# Designing a Nanobody Against a NIPSNAP Protein

The nanobody covers a surface of helices and neighbouring strands on a NIPSNAP protein from Hyphomicrobiales, where charged side chains lie among aromatic and aliphatic ones. All structures and binding effects here are computed rather than measured, and may be mistaken.

Target sequence: MIVEIRTYTFRSGTMAQYLAAFHRIGFALQKKHLGQCLGFLTSETGPIEQVVQIFGYESWEDRDHRRAALYADASFKAMSEELHPLIQSKDSQIFRSVPFAAP

Starting nanobody: EVKLVESGGGLVQPGGSLRLSCAASGFNVRVYFVGWYRQTPGKQRDLVADIFTSILKNYGDSVKGRFTISRDNTKNTVYLQMNSLKPEDTAVYYCARGNEDFPGVPEYWGQGTQVTVSS

Backbone model:
């Protein structure tokens, strides 16, 4: 299993708009293609205006197929175009599960 | 540091072929959209093709059926195979890393490679 941790930093005062769009439609669209995320978090300390999203995939091939399907979804594309100006930066890091610590 | 290095440009006759290479460092090409854009003097950079994994590929209308985008994950490299080249394909070709959530606005650009199609 591989795990992807995605960190989004928002322009000042825009995180609430992003979260509202995800509550309205984005979370369901993401779940449709990626399945239930392992975490969807906002920053509590440290850098403010951050969201962290955590995903698990069976393999690189599983991630390839599922994220390609997400990015091809017309509703997700439309939402992403609307939300892009709110995002200051985003980062993706991929980890592999350590077998002895797997749930 | 994100870097994108293009190679494979040159002079070619109409109907000829070229293969462009984009060697990436500082990120994994498997994770992001990576694509080719081209620019003629005085114009904006236009999408030629982009790829996310080997599954999702997009092409500009003027190059569909003639150009093929591909990648090699082990070399962290993206390729553009350009066939049936026409004089209007003459441009500087740039490799760029796109945004996963908004593929139309790349954040990082290479220095470009010149492609000239001349009879």

Numbering runs sequentially along each chain, following no antibody scheme. Each variant is made from and compared with the parent sequence, the best design so far. Substitutions are always in the nanobody, whose binding loops are CDR1, CDR2 and CDR3.

## Variant 1

Problem: How would you describe the impact of I55G and E100D on binding?

Solution: Strongly negative, the prediction says, with no reliable bound structure. In the parent sequence, I55 in CDR2 rests against target D64, H65 and A68, while E100 in CDR3 forms salt bridges with target R6 and R63. Glycine removes a packing side chain and aspartate shortens an acidic one, but their effects are not separated.

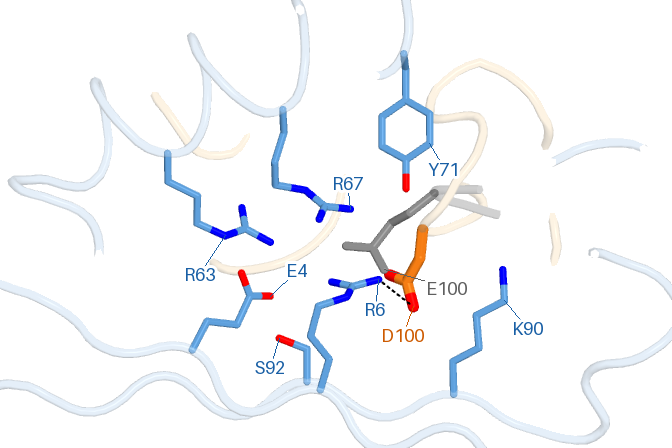
E100D near target R6, R63 and Y71, with the old side chain gray, the new one orange and target residues blue. Each close-up shows one of several predicted models, with close polar atoms joined by dashes; only those that persist from model to model count as bonds in the text.

## Variant 2

Problem: For V31I, E100D and V105Y, indicate the direction of any change in binding.

Solution: Sharply upward: predicted binding improves. In CDR1, the larger I31 keeps target W60 and reaches target I94 and R63, making a backbone hydrogen bond to the latter. In CDR3, Y105 lies against target H84, where valine had no lasting contact. Nanobody Y32 gains a hydrogen bond to the target S92 backbone.

These gains apparently outweigh the loss of the salt bridges at nanobody position 100 and the hydrogen bonds from neighbouring N99. All three substitutions enter the parent sequence.

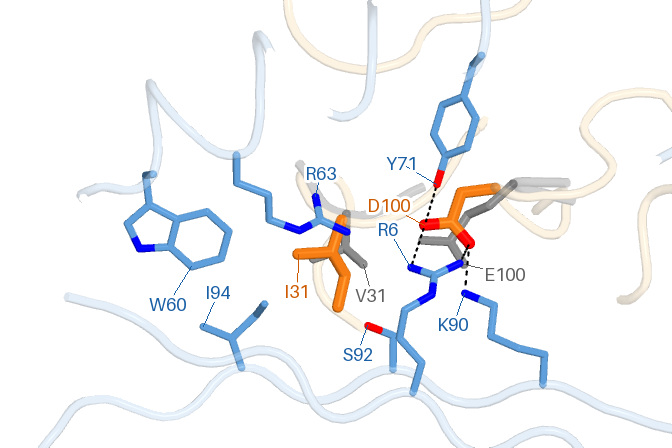
E100D and V31I, with target R6, W60, R63, K90 and I94.

## Variant 3

Problem: Does binding survive F52L and S54A intact?

Solution: No, it is predicted to weaken. In CDR2, F52 spans target R67, A68 and Y71, whereas leucine keeps only Y71. A54 merely grazes target D64, and nanobody R30 loses its salt bridge to target E61. Reduced helix contact may be responsible, and the parent sequence stands.

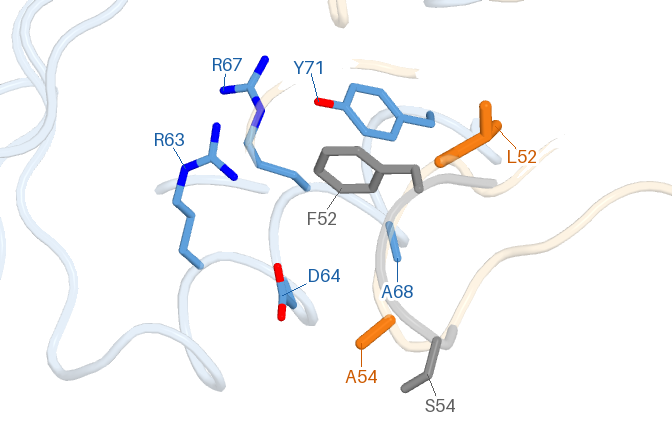
F52L and S54A, with target D64, R67, A68 and Y71.

## Variant 4

Problem: What impact do I55V and Y105I have on binding?

Solution: A very negative one is predicted, with no dependable placement. Valine trims the side chain lying on target D64, H65 and A68, while isoleucine replaces the ring against target H84. Either could loosen the fit.

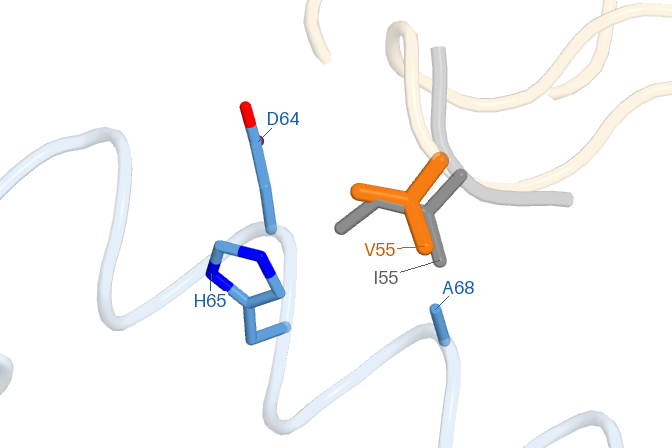
I55V, with target D64, H65 and A68.

## Variant 5

Problem: Which way, if any, does binding move with L56Y and N99D?

Solution: Steeply downward, as modelled. In the parent sequence, L56 in CDR2 meets target A68, and N99 in CDR3 only brushes target K90. These modest contacts do not explain the drop, and the variant gives no trustworthy complex.

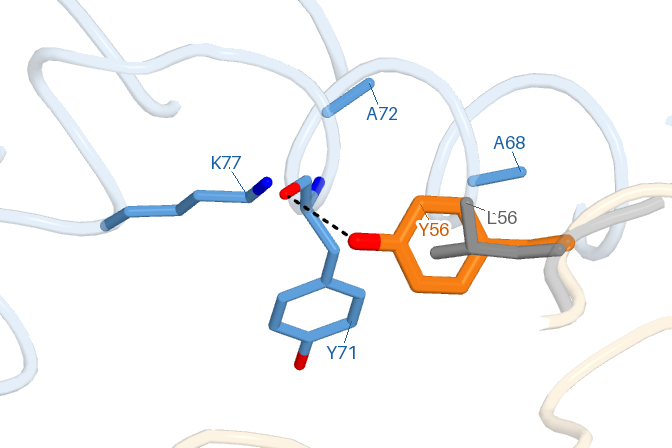
L56Y, with target A68, Y71, A72 and K77.

## Variant 6

Problem: Is binding preserved with I31A, T53H and Y105K?

Solution: No, predicted binding falls greatly, and the arrangement becomes uncertain. Alanine shrinks the side chain touching target W60, R63 and I94, histidine adds bulk beside target D64, and lysine replaces the ring on target H84. Any of these could contribute.

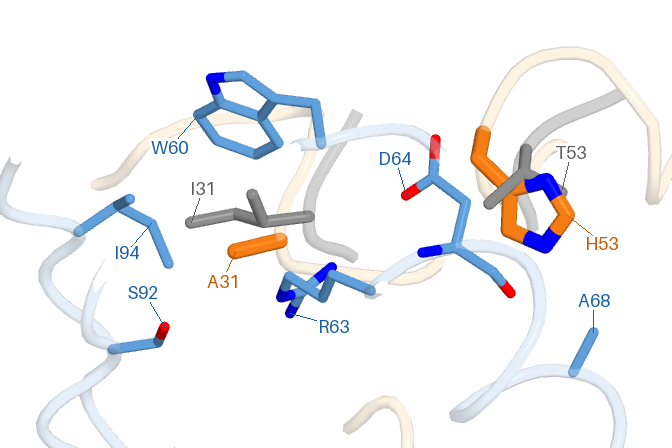
I31A and T53H, with target W60, R63, D64 and I94.

## Variant 7

Problem: How would you describe the effect of N28W, T53V and D101Y?

Solution: Strongly negative, by computation, with no settled complex. In the parent sequence, N28 skims target W60 and T53 meets target D64. D101 in CDR3 forms salt bridges with target R6 and R67 and a hydrogen bond with target Y8. Losing its charge is a plausible cause, though not an isolated one.

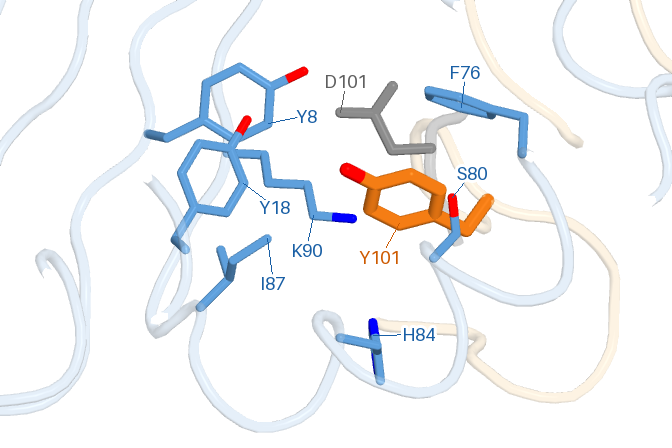
D101Y, with target Y8, F76, S80 and K90.

## Variant 8

Problem: For Y32N, F52L and I55G, give the direction of any binding change.

Solution: Downward: expected binding deteriorates severely, and no placement is convincing. All three side chains shrink, which probably costs packing against both target K90, where Y32 sits, and the target helix spanning D64 to Y71.

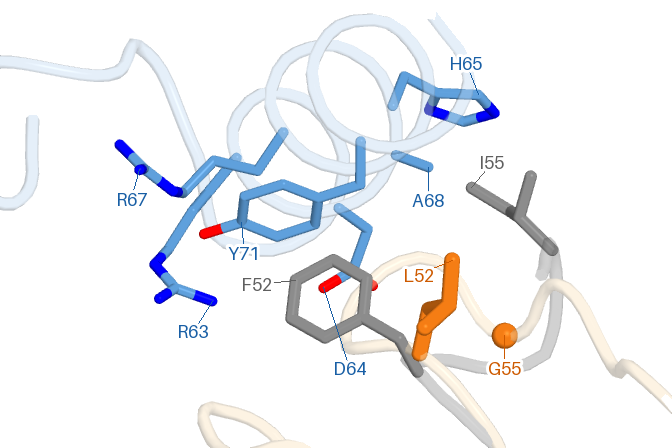
F52L and I55G laid onto the earlier design's pose, with target D64, H65, A68 and Y71.

## Variant 9

Problem: Does binding survive Y32F, D101L and E107R intact?

Solution: No, it is predicted to weaken greatly, leaving no reliable structure. Phenylalanine lacks the hydroxyl that likely bonds to the target S92 backbone, and leucine cannot pair with target R6 and R67. Nanobody E107 has no persistent target contact, so the role of its charge reversal is unclear.

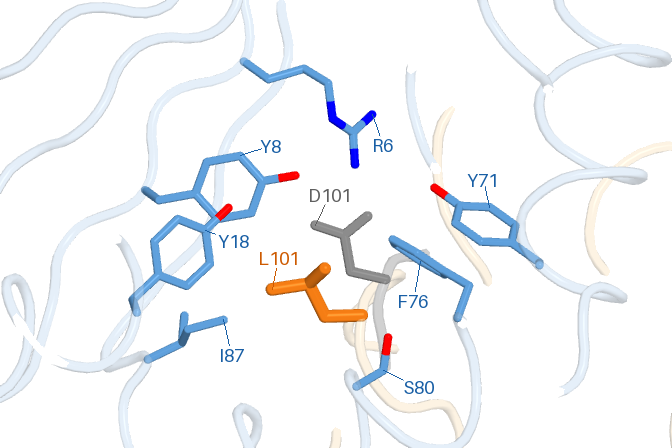
D101L, with target R6, Y8, Y71 and S80.

## Variant 10

Problem: What is the impact of D100I and D101W on binding?

Solution: Heavily negative in the prediction, with the placement unresolved. Nanobody D100 only grazes target K90, but D101 engages target R6, R67 and Y8. Hydrophobic replacements presumably leave this basic patch without a countercharge.

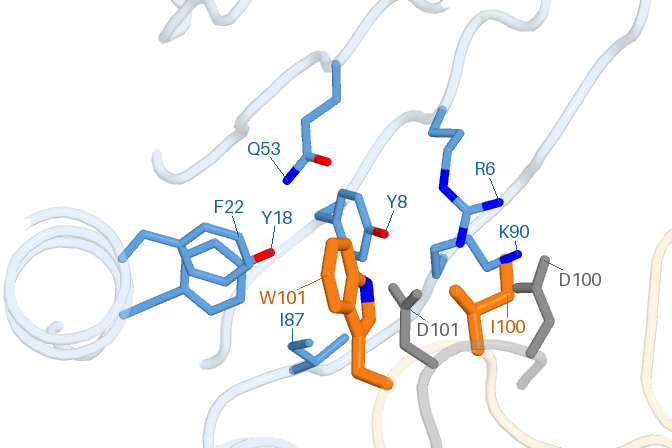
D101W and D100I laid onto the earlier design's pose, with target R6, Y8, I87 and K90.

## Variant 11

Problem: In which direction, if any, do L56I and F102A shift binding?

Solution: Downward: modelled binding deteriorates. I56 keeps leucine's contact with target A68. In CDR3, however, F102 lies across target S80, H84 and I87, and alanine holds none of them, making the missing ring the likelier cause.

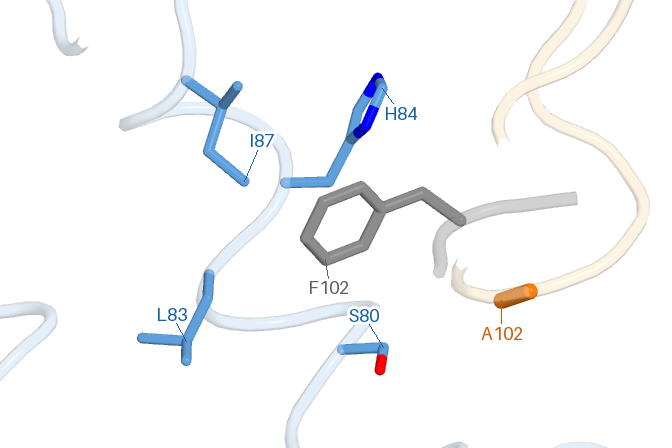
F102A, with target S80, L83, H84 and I87.

## Variant 12

Problem: Does binding hold up under Y32S and R97E?

Solution: No, a large loss is predicted. S32 gives up tyrosine's packing with target K90 and hydrogen bond to target S92, while E97 loses arginine's glancing contact with K90. Nanobody R30 also leaves target W60 and E61, suggesting that CDR1 loosens more widely.

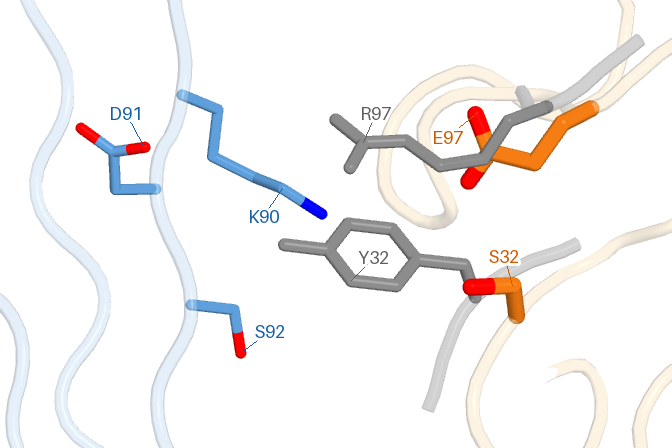
Y32S and R97E, with target K90, D91 and S92.

## Variant 13

Problem: How would you describe the impact of F52L and L56Y on binding?

Solution: Positive, the prediction says. L52 again touches only target Y71, but Y56 spreads over target A68, Y71 and A72 and hydrogen-bonds to the Y71 backbone. Nanobody T53 gains contact with target Y71, and S54 bonds to target D64. Nanobody R30 loses its salt bridges, and the I31 backbone bond moves from target R63 to K90.

Both substitutions appear in poorer variants with other partners, so perhaps the smaller residue at 52 accommodates the larger one at 56. Both enter the parent sequence.

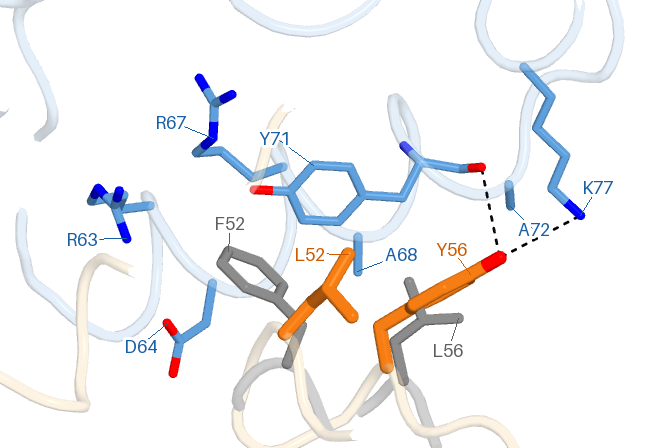
L56Y and F52L, with target R67, A68, Y71 and A72.

## Variant 14

Problem: For T53R and Y56I, indicate the direction of any change in binding.

Solution: Far downward, as computed, with no dependable complex. Arginine may crowd threonine's place between target D64 and Y71. Isoleucine lacks tyrosine's reach toward target A72 and its hydrogen-bonding hydroxyl.

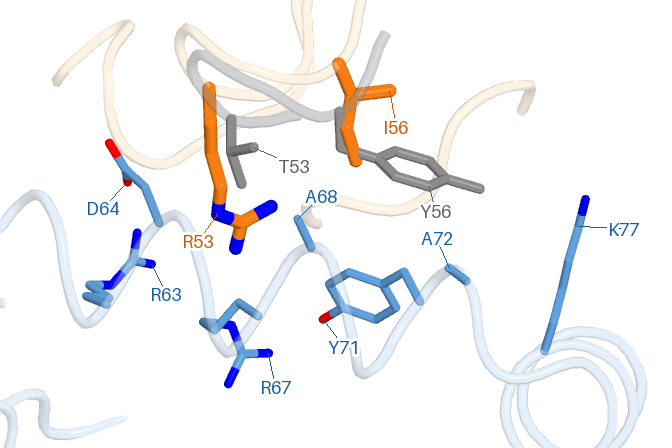
T53R and Y56I, with target D64, A68, Y71 and A72.

## Variant 15

Problem: Does binding survive R30N and D101N intact?

Solution: No, predicted binding drops sharply, and the placement is uncertain. Asparagine preserves the shape of D101 but not the charge that pairs with target R6 and R67. Charge thus seems important, although replacing R30, which leans on target W60, may also contribute.

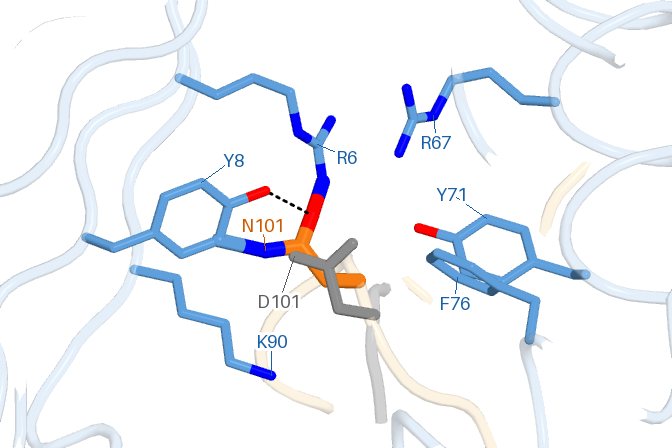
D101N, with target R6, Y8, R67 and K90.

## Variant 16

Problem: What effect do D100R, F102Y and Y105H have on binding?

Solution: A strongly negative one is expected, with no credible bound structure. In the current parent sequence, D100 forms salt bridges with target R6, R63, R67 and K90, which would probably repel arginine. F102Y adds a hydroxyl near target L83 and I87, and Y105H shortens a residue that hydrogen-bonds to target E81, so the cause may be shared.

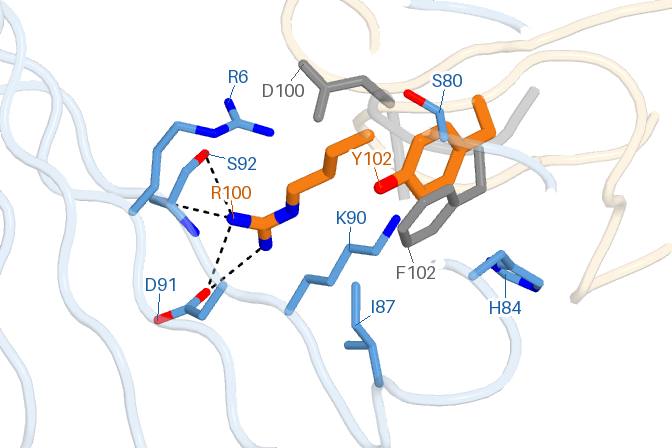
D100R and F102Y, with target R6, H84, I87 and K90.

## What the target wants

Variant 13 is the best overall, carrying V31I, F52L, L56Y, E100D and V105Y. It is predicted to bind far better than the start, with moderate confidence in its interface.

Final nanobody: EVKLVESGGGLVQPGGSLRLSCAASGFNVRIYFVGWYRQTPGKQRDLVADILTSIYKNYGDSVKGRFTISRDNTKNTVYLQMNSLKPEDTAVYYCARGNDDFPGYPEYWGQGTQVTVSS

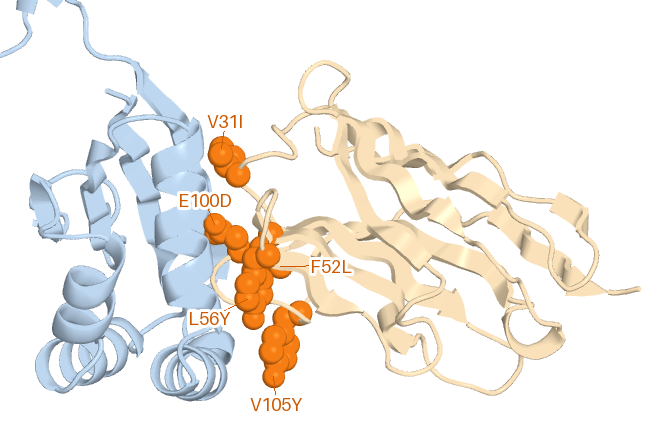
The whole final complex, with the target pale blue, the binder pale orange and side chains that differ from the start as orange spheres.

The predictions favor acidic residues at nanobody positions 100 and 101, facing target R6, R63, R67 and K90, and aromatic F102 and Y105 around target H84. In CDR1, they favor hydrophobic I31 against target W60 and I94, with Y32 bonding to the target S92 backbone. In CDR2, they favor L52 paired with Y56 around target Y71, alongside small polar T53 and S54 and hydrophobic I55.

They disfavor removing the charge at 101, reversing it at 100, enlarging 53, or shrinking 32, 55 or 102. Because every variant combines substitutions, these preferences for individual positions remain inferences.